# Substitutions in a nanobody designed against a DUF3224 protein

The target was a DUF3224 domain-containing protein from Streptomycetaceae, possibly a single domain of it. The site lay across several strands and adjoining loops, where aromatic and aliphatic side chains were bordered by polar ones.

Target sequence: MNRHVTGTFTFASWEENTSAEAEGGAKLGRASVANTFTGAVEAAGAVEYALVYTSPTEGVFCGYEHLTGSVEGRAGAFVIEHRGRFSGDTVHCALTVVPGSGSGELAGITGGGSFIARQGEPTTTYALDYHLG

Starting nanobody (VHH, 117 residues): DVQLVESGGGVVQPGGSLRLSCVASGYDSYSFLFGWYRQAPGKEREKVAHIAGMGMTNYADSAKGRFTISRDESKNTVYLQMNSLRPEDTAAYYCRAYDTSTNEYYWGQGTLVTVSS

Folding the sequences together gives this model.
Amino acid sequence: MNRHVTGTFTFASWEENTSAEAEGGAKLGRASVANTFTGAVEAAGAVEYALVYTSPTEGVFCGYEHLTGSVEGRAGAFVIEHRGRFSGDTVHCALTVVPGSGSGELAGITGGGSFIARQGEPTTTYALDYHLG
Amino acid sequence: DVQLVESGGGVVQPGGSLRLSCVASGYDSYSFLFGWYRQAPGKEREKVAHIAGMGMTNYADSAKGRFTISRDESKNTVYLQMNSLRPEDTAAYYCRAYDTSTNEYYWGQGTLVTVSS
């Protein structure tokens, strides 16, 4: 079963710390973020990010998000990889379901997706293409 | 020696708009995260909008769809665009900065917004 679905998410909490920086150089940070997903994915997300800032508004990131809830009514949990960049007021992120991470009715889930977040939008729209079965 | 100076408050009729500005100075690190808070008379200070890491934003339910937080790095300024203002938005509005390197918080002195006919 292959599905293309959409929804929104927003963060409920954002804890960030600088791990390393040099004056005039890049900053390495870490963030623990709680997200609430609605739409086709209805879930609580917990993502751990590694962040590289090349300026206050430019950089790249990666991380893993554990989602617990449902996808189109199927209850379970799974992990998605985040890999992206931010520039100015916009974040671009590719999402990849980690193979083997699904549980419950989501056992065997695979897929990928994306989001684009723009500064000032009240929520972030995501797209997910997933396969079950 | 971080300082935050808010401006742009004033008196406006219901349905009107205001743009608040917060000019940040006295810092030389880009580890700062920013937010807008407000405090109405007799109430606790509450978050209105937050720019977190990577420029991701979050809004209080009362602000969603009406208020927009943004940052202009070139001017060291954080904005709150407030549209469709209501009397219940009347409050002192405060800019907050959080330094992710030291875990220190900094507050401005506030700017007053009054929404009344």
């Amino acid at each position: 079963m292959n599905r293309h679905v959409t929804g929104t998410f927003t963060f409920a909490s954002w804890e960030e710390n600088t791990s390393a920086e040099a004056e005039g150089g890049a900053k390495l940070g870490r963030a623990s973020v709680a997200n609430t997903f609605t739409g086709a994915v209805e879930a609580a997300g917990a993502v751990e990010y590694a962040l590289v800032y090349t300026s206050p508004t430019e950089g790249v990131f990666c991380g893993y998000e554990h989602l617990t809830g449902s996808v189109e009514g199927r209850a379970g949990a799974f992990v998605i990889e985040h890999r992206g960049r931010f520039s100015g007021d916009t974040v671009h992120c590719a999402l990849t379901v980690v193979p083997g991470s699904g549980s419950g009715e989501l056992a065997g889930i695979t897929g990928g997706g994306s989001f684009i977040a723009r500064q000032g939008e009240p929520t972030t729209t995501y797209a997910l293409d997933y396969h079950l079965g | 020696d971080v300082q935050l100076v808010e401006s742009g408050g004033g008196v406006v009729q219901p349905g009107g708009s205001l743009r608040l500005s917060c000019v940040a100075s006295g810092y030389d690190s880009y580890s700062f995260l920013f937010g807008w808070y407000r405090q109405a008379p007799g109430k606790e200070r509450e978050k209105v909008a937050h720019i977190a890491g990577m420029g991701m934003t979050n809004y209080a339910d009362s602000a969603k769809g009406r208020f927009t937080i943004s940052r202009d790095e070139s001017k060291n300024t954080v904005y709150l665009q407030m549209n469709s203002l209501r009397p219940e938005d009347t409050a002192a509005y405060y800019c907050r900065a959080y330094d992710t390197s030291t875990n220190e918080y900094y507050w401005g002195q506030g700017t007053l917004v009054t929404v009344s006919s």

All structures and binding effects described here were predicted by computation, and none was measured. Numbering runs sequentially along each chain rather than by an antibody scheme, and residues belong to the binder unless marked as the target's.

## S31G + L33Q

In CDR1, S31 lay loosely beside target T18, E21 and K27, and L33 grazed target W14 and E16. Versus the starting design, the mutant was predicted to be the stronger binder. Q33 hydrogen-bonded to target E16, G31 brushed target Y53, and S101 gained a hydrogen bond to target K27. An amide probably suited the acidic neighbor better than leucine, although neither substitution was tested alone. Both were carried forward.

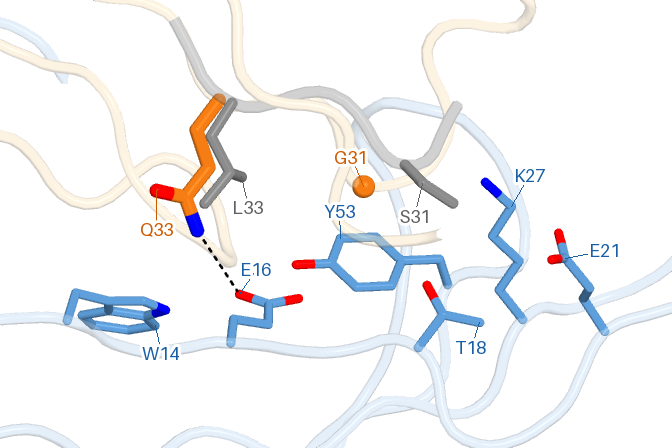
S31G + L33Q near target W14, E16, K27 and Y53, with old side chains gray, new ones orange and target residues blue. The close-ups each come from a single predicted structure, whose polar contacts are dashed; the text goes by what most predictions agree on, which may be fewer bonds.

## T57Q + Y98D

T57 in CDR2 rested against target Q119, while Y98 in CDR3 only skimmed target E16 and N17. The mutant was expected to bind much as the best design so far did and was not kept. Q57 retained the contact, D98 had no lasting partner, and Y30 lost contacts with target K27 and T54, apparently at little cost.

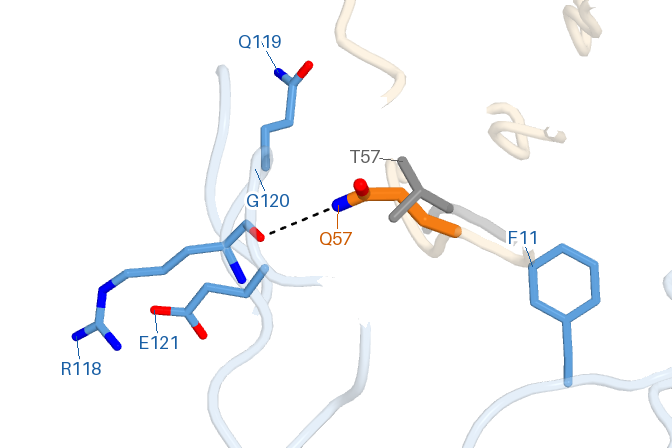
T57Q beside target F11 and R118 to E121.

## F34Y

F34 in CDR1 had no persistent contact with the target. In the F34Y mutant, the modelled interaction was preserved. Y34 likewise made no lasting contact, which probably explained the neutral result, and it was not adopted here.

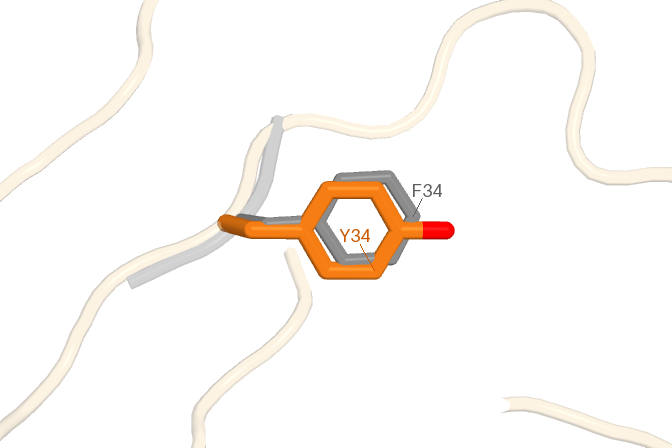
F34Y, with no target residue near enough to draw.

## Y30D + G53F + T100Y

Y30 in CDR1 lay against target K27 and Y53 to P56, and G53 in CDR2 grazed target W14, E16 and Y53. T100 in CDR3 touched target E16 and N17 and hydrogen-bonded to target T18. The mutant was predicted to perform far worse than the best design so far. No reliable binding orientation emerged, so crowding at position 53 was only a possible cause.

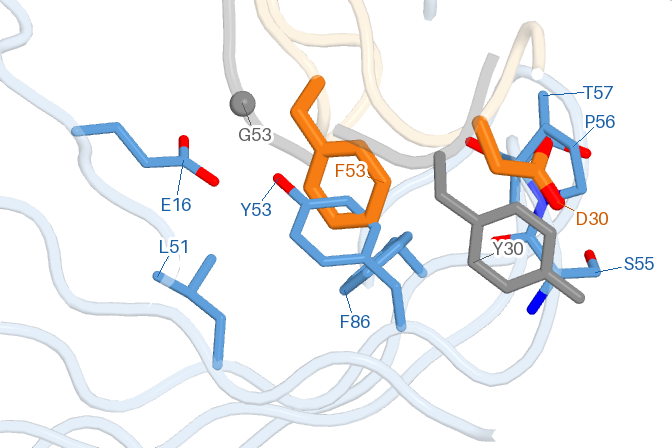
Y30D + G53F laid onto the earlier design's pose, near target E16, L51, Y53 and P56.

## M54F + N58F + Y59N

In CDR2, M54 sat among target W14, Y49, L51, F61, F86 and V91, N58 hydrogen-bonded to the backbone of target F11, and Y59 touched target P122. Computed binding was diminished by these substitutions. F54 kept the same neighbors and N59 bonded to the backbone of target P122, but F58 lost its hydrogen bond and T57 left target Q119. These losses may have outweighed new contacts by I51, M56 and I69.

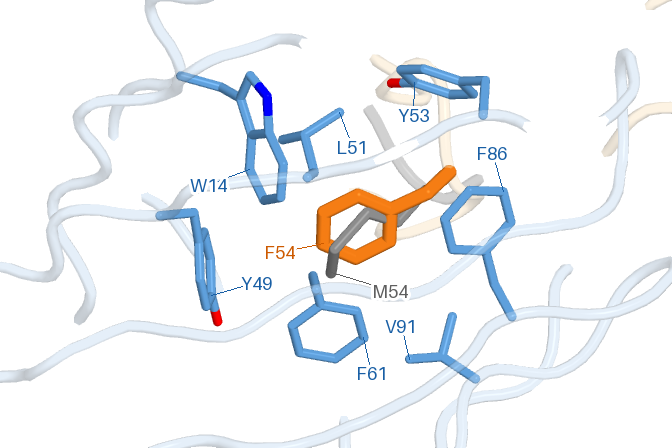
M54F among target W14, Y49, L51, F61, F86 and V91.

## Y30D + T57N + Y59R

Y30 had covered target K27 and Y53 to P56, while T57 and Y59 met target Q119 and P122, respectively. With these substitutions, predicted binding appeared greatly diminished. D30 kept most of its neighbors, N57 made only glancing contacts, R59 bonded to the backbone of target E121, and M54 lost target V91. Placing a carboxylate against target Y53 and P56 may have been costly, though its effect was not isolated.

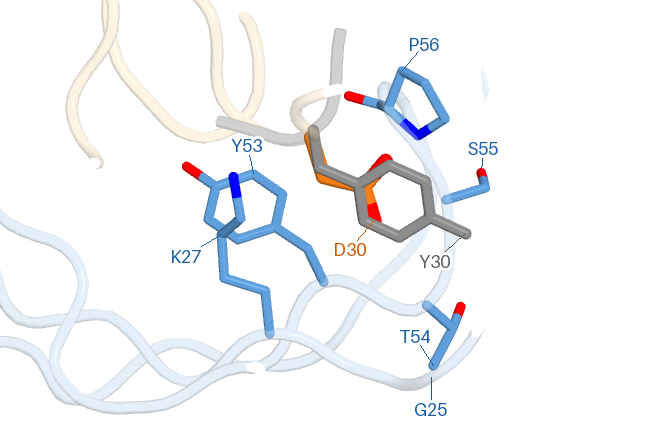
Y30D beside target K27 and Y53 to P56.

## G53M + N58W + T100N

G53 lay close to target W14, E16 and Y53, while N58 and T100 hydrogen-bonded to target F11 and T18, respectively. Versus the best design so far, the mutant was predicted to be a much weaker binder. It could not be placed confidently on the target, so contacts offered no explanation. Added bulk at 53 or 58 was one possibility.

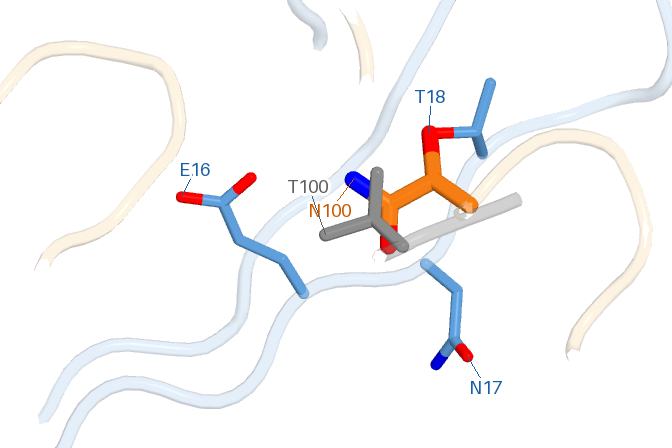
T100N beside target E16, N17 and T18.

## A52T

A52 in CDR2 rested on target F11 and W14. The A52T mutant was expected to bind more avidly than the best design so far. T52 met the same rings, while I51 gained target Q119 and M56 gained target F115. D28 no longer lay near the like-charged target E21, although S29 lost target P56 and M54 lost target Y49. The slightly larger side chain may have seated CDR2 better, and it was carried forward.

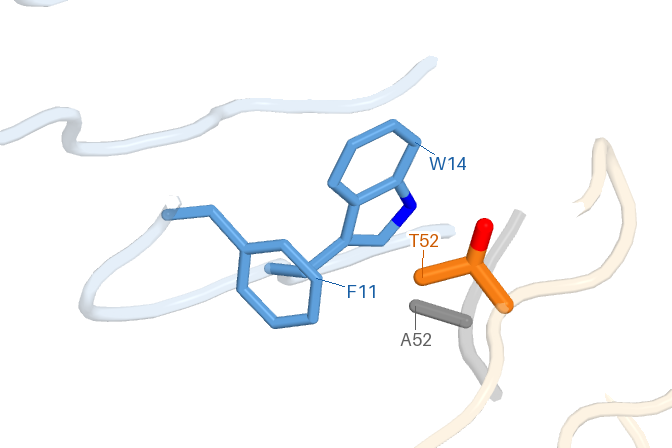
A52T against target F11 and W14.

## H50M + T52L + M54H

In CDR2, H50 touched target F11, T52 touched target F11 and W14, and M54 reached target W14, L51, F61 and F86. In the mutant, the modelled interaction was greatly weakened. M50 and L52 kept their partners, but H54 lost target L51 and F61, and M56 lost target F9, V91 and F115. Polar histidine or bulkier leucine probably disturbed the hydrophobic packing, and new hydrogen bonds from binder T57 did not compensate.

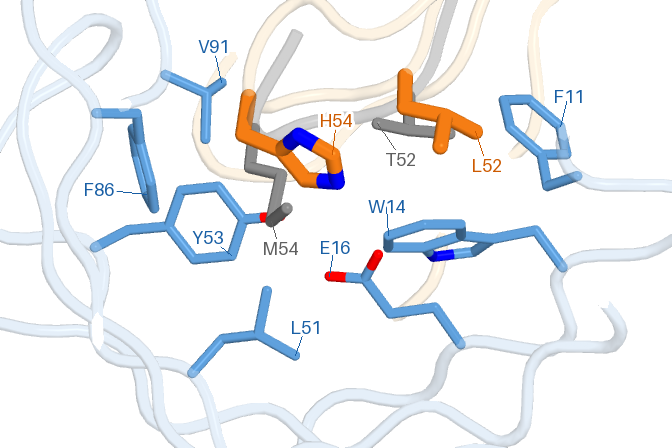
M54H + T52L among target F11, W14, L51 and F86.

## F34Y + T57F + Y59F

F34 had no lasting partner, T57 now only grazed target T10, F11 and E121, and Y59 rested on target P122. The mutant was predicted to perform better than the best design so far. F57 lay against target R118, E121 and T123, F59 kept target P122, and Y34 stayed out of contact. Framework residues T68, I69 and S70 gained contacts along target Q119 to E121, including a backbone hydrogen bond. Fuller coverage of this loop was the likely benefit, though no substitution could be credited alone. All three were carried forward.

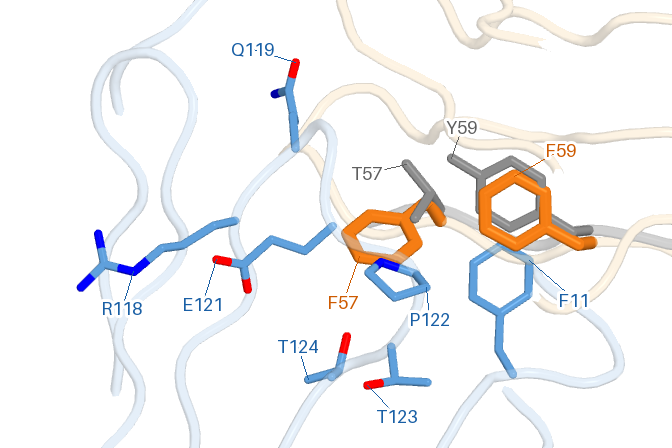
T57F + Y59F beside target R118, E121, P122 and T123.

## F57Y

F57 lay across target R118, E121 and T123. Computed binding was essentially unaffected by F57Y. Tyrosine kept that packing and added hydrogen bonds to the backbones of those residues and to target T10. These may merely have replaced bonds to water, and F57 was retained.

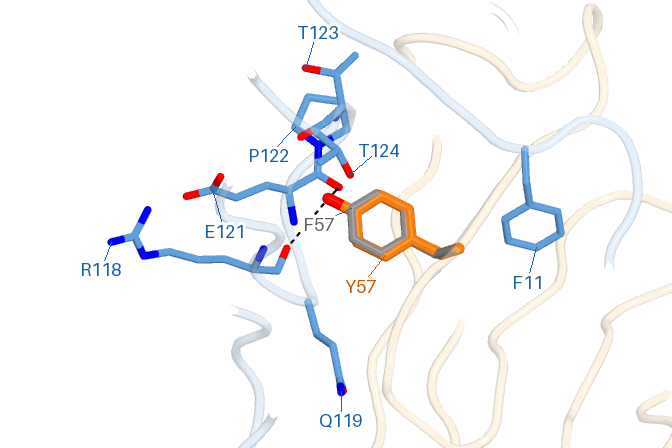
F57Y beside target R118, E121 and T123.

## G31V

G31 made only light contact with target K27 and Y53. In the presence of G31V, predicted binding appeared unaffected. Valine packed against both, while Y30 lost its backbone hydrogen bond to target K27. Gain and loss may have cancelled, and G31 stayed.

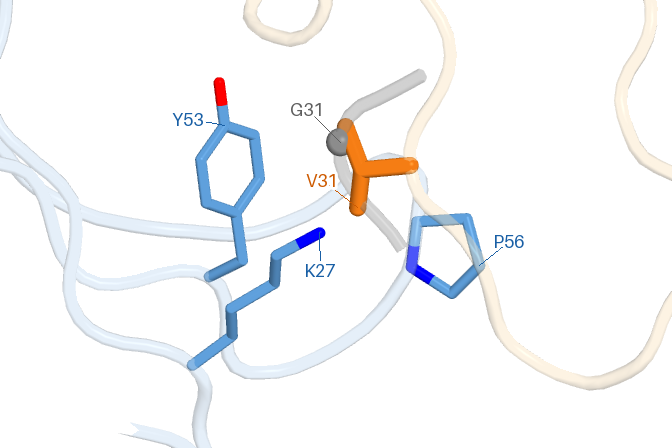
G31V near target K27, Y53 and P56.

## S29R + T52I + G53Y

S29 in CDR1 hydrogen-bonded to target K27, T52 rested on target F11 and W14, and G53 skimmed target Y53 and P56. Versus the best design so far, the mutant was predicted to be by far the weaker binder. No dependable model of the complex resulted. As in earlier mutants with a large residue at 53, crowding was plausible but unproven.

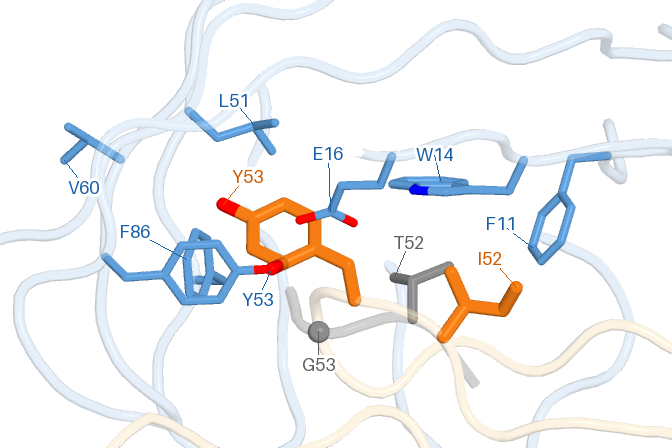
G53Y + T52I near target F11, W14, L51 and Y53.

## Y30I

Y30 touched target S55 and P56, and its backbone hydrogen-bonded to target K27. The Y30I mutant was expected to bind about as well as the best design so far. Isoleucine kept these contacts and also packed against target K27 and Y53, suggesting that an aromatic ring was unnecessary here. Y30 was retained.

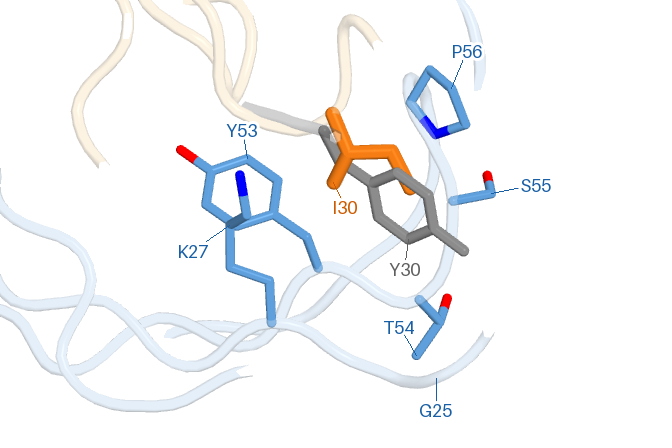
Y30I beside target K27, Y53, S55 and P56.

## I51V + T52S + S101Y

I51 in CDR2 touched target Q119, T52 met target F11 and W14, and S101 in CDR3 hydrogen-bonded to target T18, E21 and K27. The mutant was predicted to perform worse than the best design so far. V51 kept its partner, but S52 lost target F11. Y101 lay on target S19 and A20, hydrogen-bonding only through its backbone to target T18. Reduced packing at 52 and the lost serine bonds were both plausible causes.

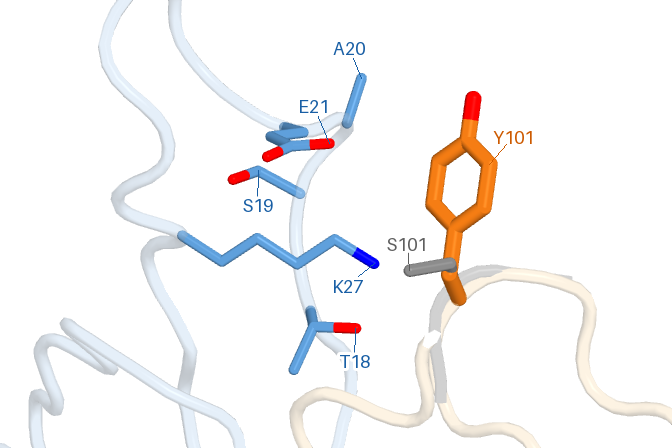
S101Y near target T18 to E21 and K27.

## I51F + G53P

I51 rested against target Q119, and G53 brushed target Y53 and P56. Computed binding was diminished by the pair of substitutions. F51 kept its partner and P53 pressed on target E16 and Y53, but F57 lost target R118 and F59 lost target P122. Either substitution could have shifted CDR2 and loosened those contacts.

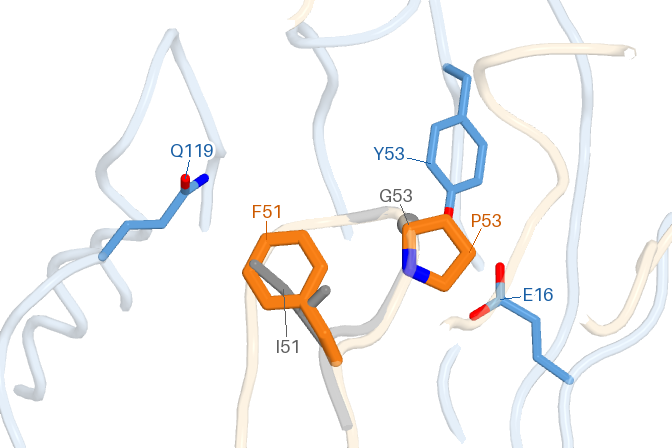
G53P + I51F near target E16, Y53 and Q119.

## N103G

N103 in CDR3 scarcely reached target N17. With N103G, predicted binding appeared unchanged. Glycine made no lasting contact, suggesting that the asparagine had contributed little, and the substitution was not kept.

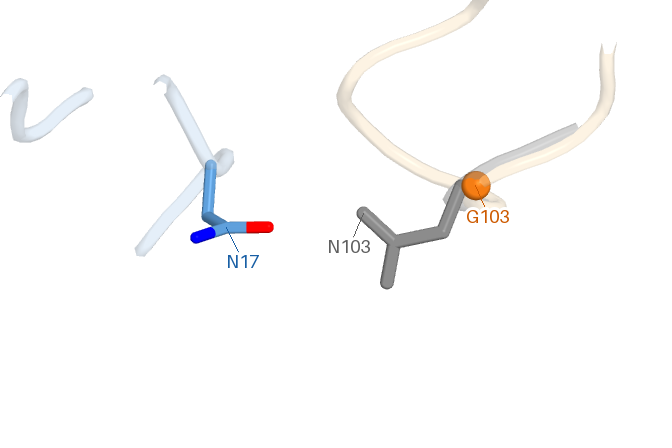
N103G near target N17.

## G31Q + Y98P

G31 lay loosely beside target K27 and Y53, and Y98 beside target E16 and N17. Versus the best design so far, the mutant was predicted to be the weaker binder. Q31 only grazed target T18 and K27, and P98 had no steady partner. T100 lost its packing against target E16 and N17, and Y30 its bond to target K27. Because aspartate had been tolerated at 98, proline may have distorted CDR3, although Q31 could also have contributed.

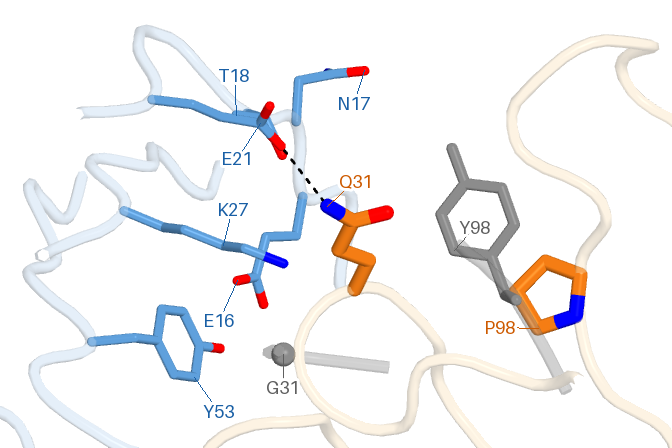
G31Q + Y98P near target E16, N17, T18 and K27.

## S31G + L33Q + F34Y + A52T + T57F + Y59F

The best design overall carried these six substitutions and was predicted to bind far better than the starting nanobody, with a confidently modelled interface.

Final sequence: DVQLVESGGGVVQPGGSLRLSCVASGYDSYGFQYGWYRQAPGKEREKVAHITGMGMFNFADSAKGRFTISRDESKNTVYLQMNSLRPEDTAAYYCRAYDTSTNEYYWGQGTLVTVSS

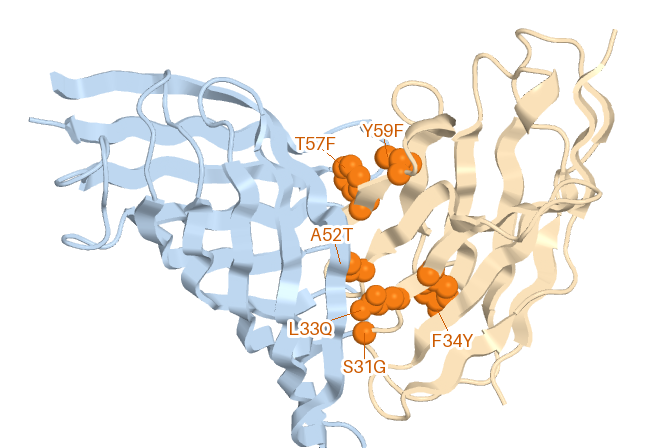
The final complex, with the target pale blue, the binder pale orange and side chains that differ from the start as orange spheres.

## What the predictions favored

The predictions favored a hydrophobic center supplied by CDR2, with M54 against target W14, L51, F61 and F86, and M56 against target F9, F11, W14, V91, F115 and A117. Threonine was preferred to alanine at 52, the only gain traced to a single substitution. Aromatic residues at 57 and 59 suited target R118 to T123, with phenylalanine and tyrosine about equal at 57.

Around this center, the favored designs used small or amide side chains for hydrogen bonds: Q33 to target E16, N58 to the backbone of target F11, T100 to target T18, and S101 to target T18, E21 and K27. Position 30 accepted tyrosine or isoleucine, and position 31 glycine or valine.

The predictions argued against replacing G53, since every mutant that did so fared worse. They also cautioned against aspartate at 30, histidine at 54, aromatic residues at 58 or 101, proline at 98, and replacing T52 or T100, although each warning came from combined substitutions. Extra contacts alone did not ensure better predicted binding.